Student: The target is a DUF4878 domain-containing protein from Limnobacter: MKTHYMAVVLALGLFGCSGAPGDSDVQTALQTTLRTQVQEQMNVMSALGGKSASEAAQAMLGMPKPEDIHIEDMDVSDAQKQENGDYVVKANFTTKVGEKKEKSSAKLTLSKVNGQWKISGMEKL

The starting minibinder has 65 residues: QSEFLERFLRVFLEAIERALKAGDKEKLRRYLDAFEKLRRAFPGEEEAFEEFLDVFQEVERRLNQ

Where does it sit?

Tutor: Its first two helices and the following loop lie against a helical stretch of the target, T33 to L48, and a nearby strand, I119 to M122. All structures and outcomes here are computed, not measured. Each step changes the parent, the best binder so far; the residues being touched are always the target's.

Student: The first step is F12I, F42H and G44N. In helix 1, F12 touches V44 and L48; in the loop, F42 meets Q37 and Q41, and G44 grazes M122. What happens to binding?

Tutor: It likely drops sharply, and no reliable pose emerges. Losing two aromatic rings may remove too much contact, though the changes can't be separated.

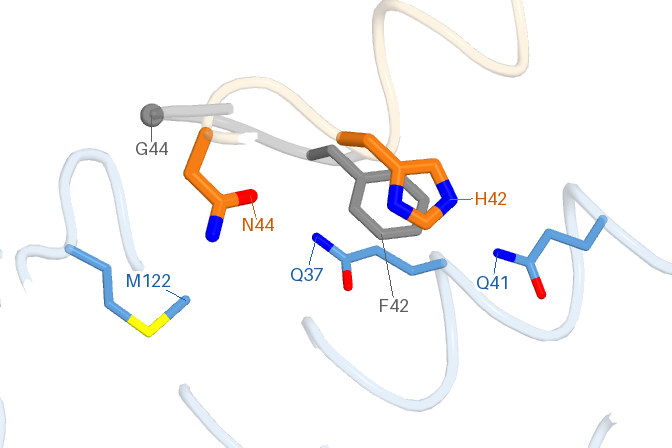
F42H and G44N near target Q37, Q41 and M122, with old side chains gray, new ones orange and target residues blue. The close-ups each come from a single predicted structure, whose polar contacts are dashed; some don't hold up in repeat predictions, and the text doesn't count them.

Student: Suppose we swap in F8L and V11L. F8 lies against Q41, V44, M45, L61 and M63, while V11 brushes L61. An upgrade?

Tutor: Yes, a large predicted upgrade, making this the parent. L8 keeps Q41 and V44, L11 reaches E55 and A56, and binder F4 gains A59, although contacts with L48 fade. Perhaps the leucines seat helix 1 better.

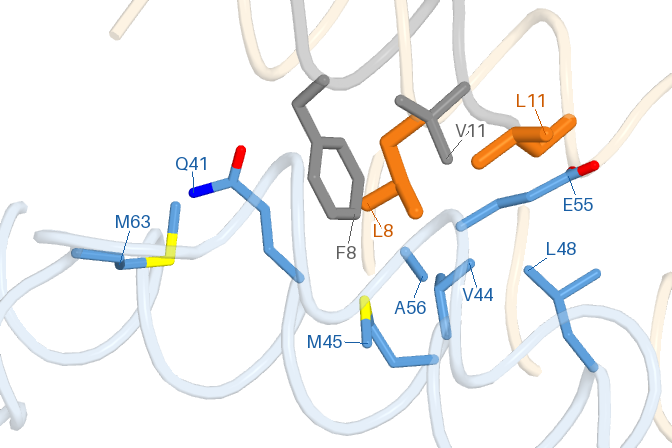
F8L and V11L with target Q41, V44, E55 and A56.

Student: R7 grazes A59, and L8 rests on Q41 and V44. Do R7Y and L8D cost us anything?

Tutor: Yes, much of the predicted binding. Y7 finds no lasting partner, and D8 hydrogen-bonds to Q41 but loses V44. Burying a charge beside valine is probably costly.

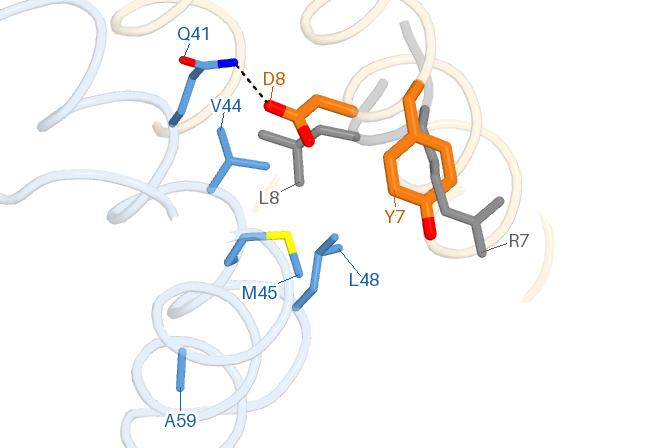
L8D and R7Y with target Q41, V44 and A59.

Student: R10 has no regular partner, and F12 touches V44. Following R10K and F12L, how does the binder compare with the parent?

Tutor: It is predicted to bind better, and both changes stay. K10 remains unengaged and L12 keeps V44. Elsewhere, binder R18 hydrogen-bonds to S52 and binder R30 meets A47, so the gain may come from the helices resettling.

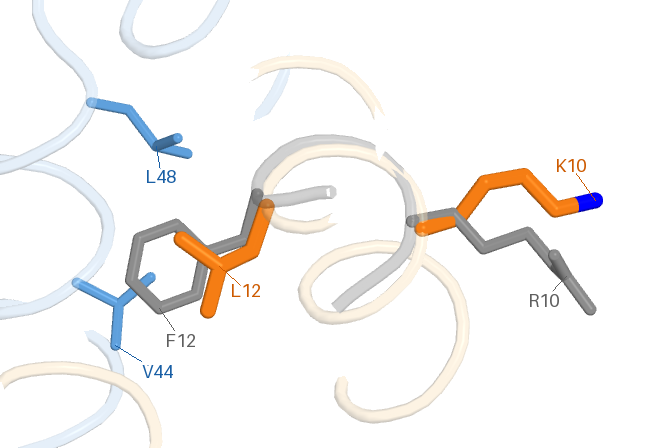
F12L and R10K with target V44 and L48.

Student: L8 touches Q41 and V44, and L11 touches E55 and A56. Do L8Q and L11F weaken or strengthen the association?

Tutor: They weaken it in the model. Q8 hydrogen-bonds to Q41, backbone included, and touches M45, but loses V44; F11 keeps only E55. Again, polar bonds seem a poor trade for nonpolar contact at position 8.

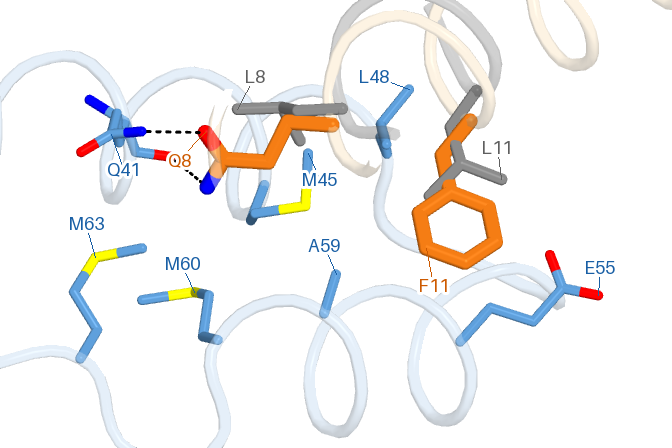
L8Q and L11F with target Q41, M45 and E55.

Student: R18 bonds to S52, and F42 meets Q37 and Q41. True or false: R18K with F42N strengthens binding.

Tutor: False; predicted binding gets much weaker. K18 loses S52, N42 keeps only Q37, and binder F4 and L11 lose their hold on A59, E55 and A56. A loosened helix 1 may be responsible.

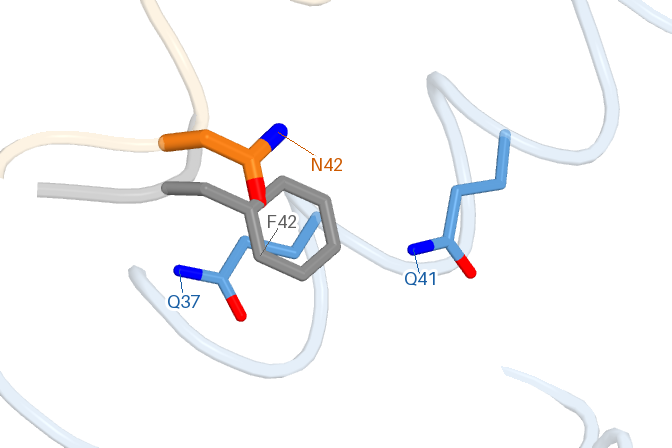
F42N with target Q37 and Q41.

Student: Next come L8T, L38A and A41F. L8 covers Q41 and V44. In helix 2, L38 touches those and E40, while A41 meets T36, Q37 and E40, with a backbone hydrogen bond to Q37. What happens?

Tutor: Binding likely falls steeply, with no dependable pose. Shrinking both leucines could hollow out the interface, while phenylalanine may crowd it.

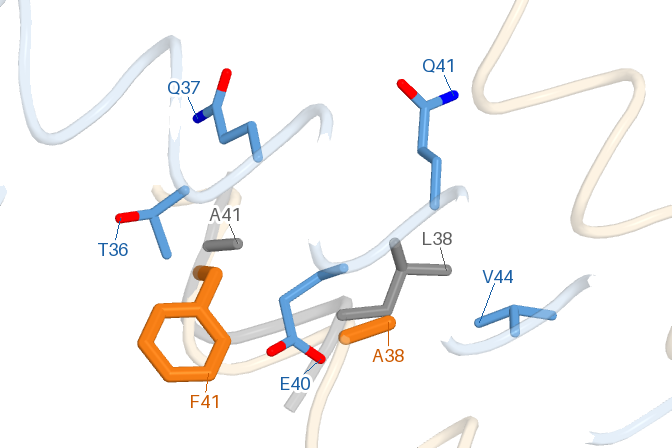
A41F and L38A with target T36, Q37, E40, Q41 and V44.

Student: Suppose we try L12M and A41R, with L12 on V44 and A41 against T36, Q37 and E40. An upgrade?

Tutor: No, a large predicted downgrade, without a credible complex. Arginine could in principle pair with E40, but there may be room for little more than alanine.

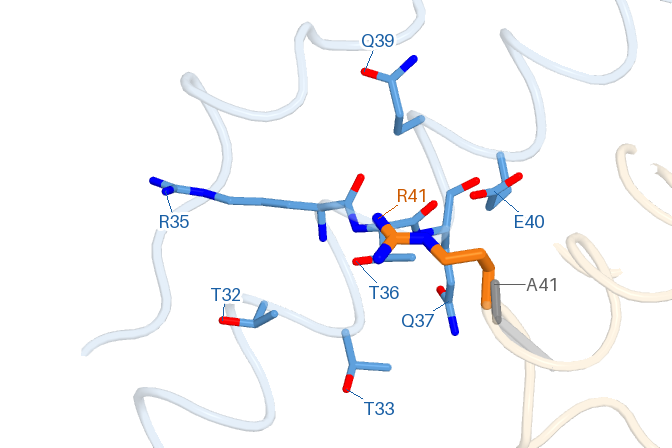
A41R laid onto the parent's pose, near target T36, Q37 and E40.

Student: F4, early in helix 1, touches A59, M60 and M63; F42 meets Q37 and Q41. Do F4W and F42E cost anything?

Tutor: Yes, the predicted loss is heavy and the placement uncertain. Tryptophan may be too bulky, or glutamate unwelcome near the target's acidic E40.

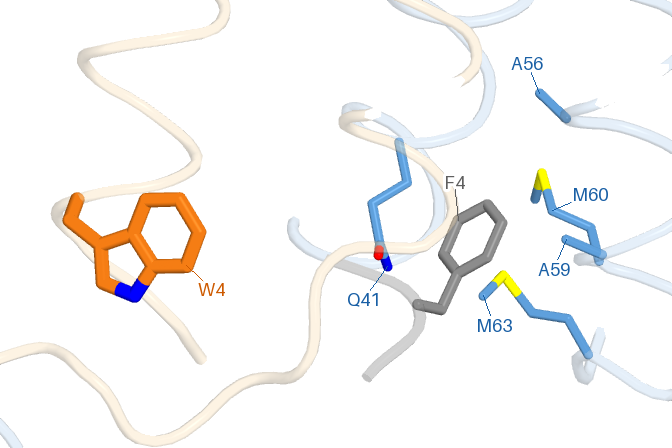
F4W laid onto the parent's pose, near target A59, M60 and M63.

Student: In helix 2, R30 touches A47 and bonds to its backbone, and K37 grazes E40. F42 still meets Q37 and Q41. How do R30K, K37R and F42S compare with the parent?

Tutor: The variant is predicted to bind better and becomes the parent. K30 preserves the A47 contacts, R37 settles against E40, and S42 keeps Q37. Binder A41 loses Q37, and binder P43 loses S120. Arginine's positive charge plausibly suits E40, but no single change can be credited.

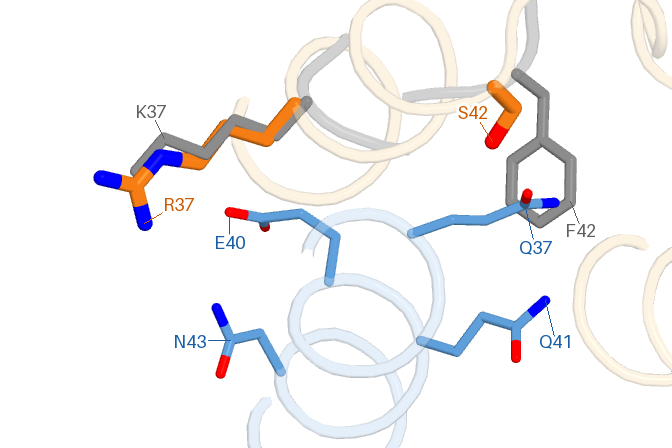
F42S and K37R with target Q37, E40 and Q41.

Student: R7 is now unengaged, A15 skims L48, and the loop's E45 skims Q37. Do R7F, A15E and E45Y weaken or strengthen the association?

Tutor: Neither, by prediction, so the parent stays. E15 touches L48 and G49 and hydrogen-bonds to S52, while F7 and Y45 only brush the target. Binder L11 and L12 gain L48, and binder S42 loses Q37. The added contacts bring no clear benefit.

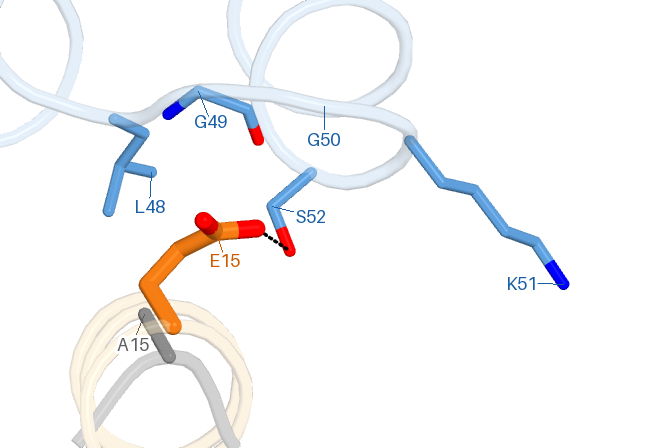
A15E with target L48, G49 and S52.

Student: F4 now rests on Q41, A34 on V44, and P43 on T33, I119 and G121. True or false: F4L, A34W and P43N strengthen binding.

Tutor: False; predicted binding is far weaker, with no trustworthy pose. Tryptophan may not fit against V44, and losing proline could slacken the loop.

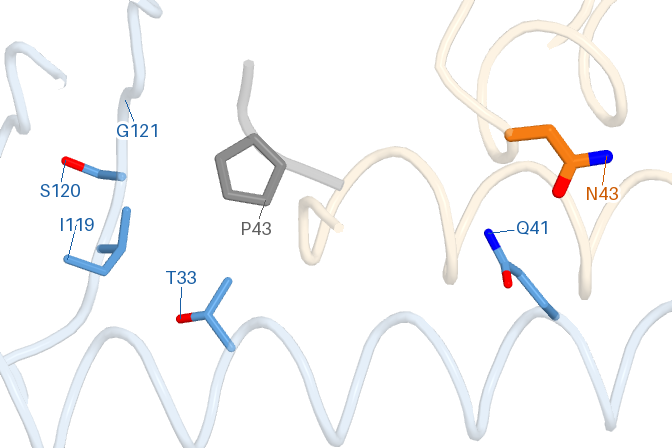
P43N laid onto the parent's pose, near target T33, I119 and G121.

Student: What happens with F4I, R37F and P43K? F4 meets Q41, R37 meets E40, and P43 lies against T33 and the strand.

Tutor: Binding likely plunges, and the binder finds no convincing position. Removing the positive charge beside E40 could contribute, as could losing either ring.

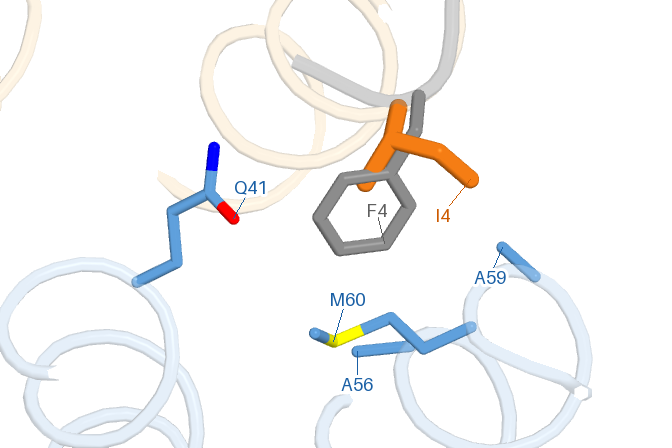
F4I laid onto the parent's pose, near target Q41, A59 and M60.

Student: Suppose we make F4W, A15S and R18P. F4 touches Q41, A15 skims L48, and R18 no longer has a partner. An upgrade?

Tutor: No, a large downgrade in the model. W4 bonds to Q41 and meets L61, M63 and P64, while S15 and P18 stay unengaged. The pose shifts, pulling binder L8 off V44, K30 off A47 and L38 off E40. Proline may distort helix 1, or tryptophan may draw it aside.

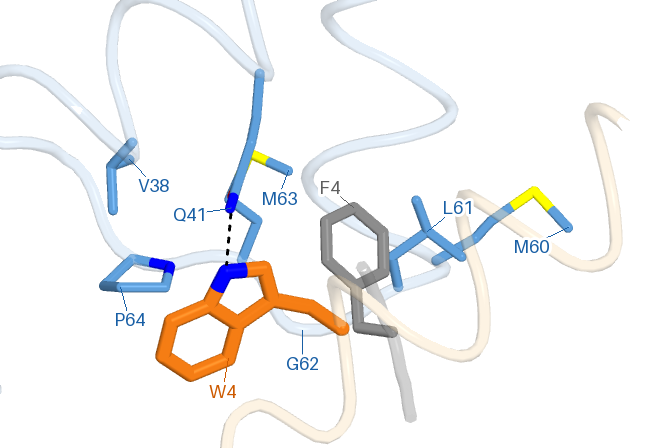
F4W with target Q41, L61, M63 and P64.

Student: L5 grazes Q41, L38 spans E40, Q41 and V44, and S42 touches Q37. Do L5V, L38I and S42Q cost anything?

Tutor: Yes, a great deal of predicted binding, and the pose becomes unreliable. Valine and isoleucine branch close to the backbone, which may spoil the helices' fit; glutamine might also crowd the loop.

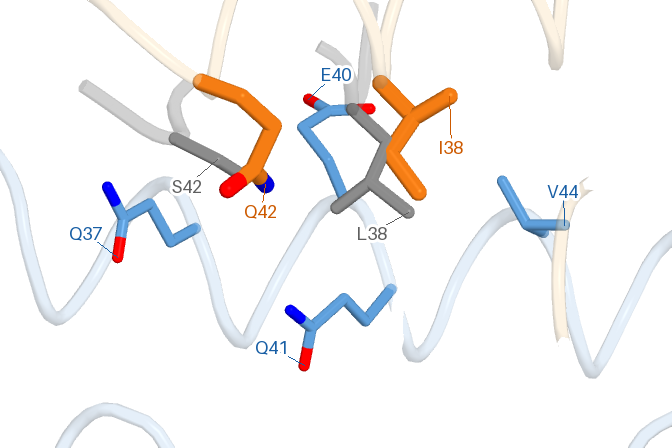
L38I and S42Q with target Q37, E40, Q41 and V44.

Student: A15 skims L48, L38 covers E40, Q41 and V44, and A41 meets T36 and E40. Following A15N, L38Q and A41Q, how does the binder compare?

Tutor: It is expected to bind far worse, with no clear docking position. Even among polar target residues, these spots seem to need snug nonpolar side chains.

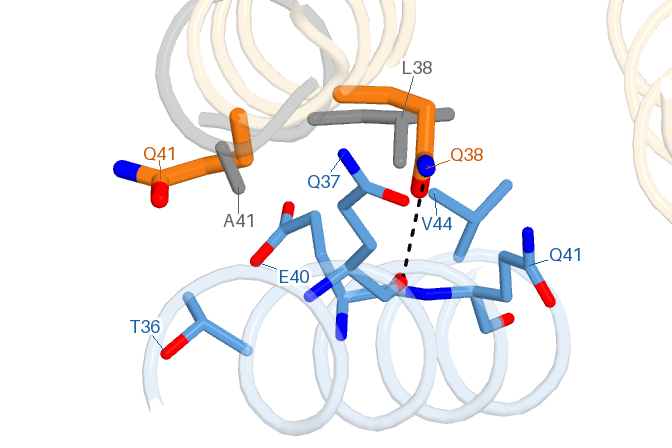
L38Q and A41Q with target T36, E40, Q41 and V44.

Student: Neither Q1, at the chain's start, nor E14 in helix 1 holds the target. Do Q1S and E14R weaken or strengthen the association?

Tutor: Neither; predicted binding is about the same, and the parent stays. The new residues are also unengaged, which probably explains it.

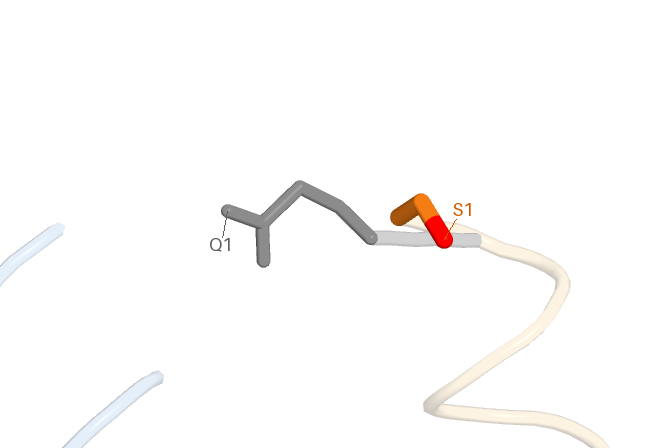
Q1S, with no target residue close enough to draw.

Student: Which design comes out best?

Tutor: The one carrying F8L, R10K, V11L, F12L, R30K, K37R and F42S. Its modelled interface is confident, and it is predicted to bind far better than the start: QSEFLERLLKLLLEAIERALKAGDKEKLRKYLDAFERLRRASPGEEEAFEEFLDVFQEVERRLNQ

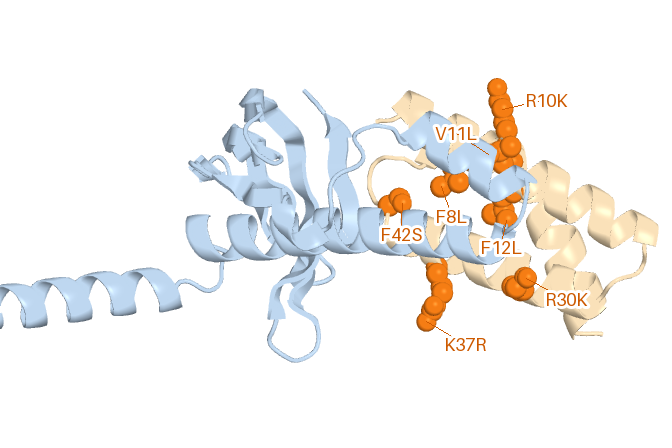
The final complex, with the target pale blue, the binder pale orange and side chains that differ from the start as orange spheres.

Student: So what does this target want?

Tutor: The predictions favor nonpolar cover for target V44 and neighboring Q41, supplied by binder L8, L12 and L38, with F4 on Q41 and a small A34 on V44. Around that, they favor positive side chains in the binder, K30 at target A47 and R37 at target E40. They also favor compact binder residues at the end of helix 2: A41 against T36 and E40, S42 against Q37, and P43 against T33 and the strand.

They argue against polar residues at binder position 8, bulk at 34 or 41, proline within helix 1, and replacing F4, L38 or P43. Every step combines changes, so these preferences are inferences rather than isolated effects.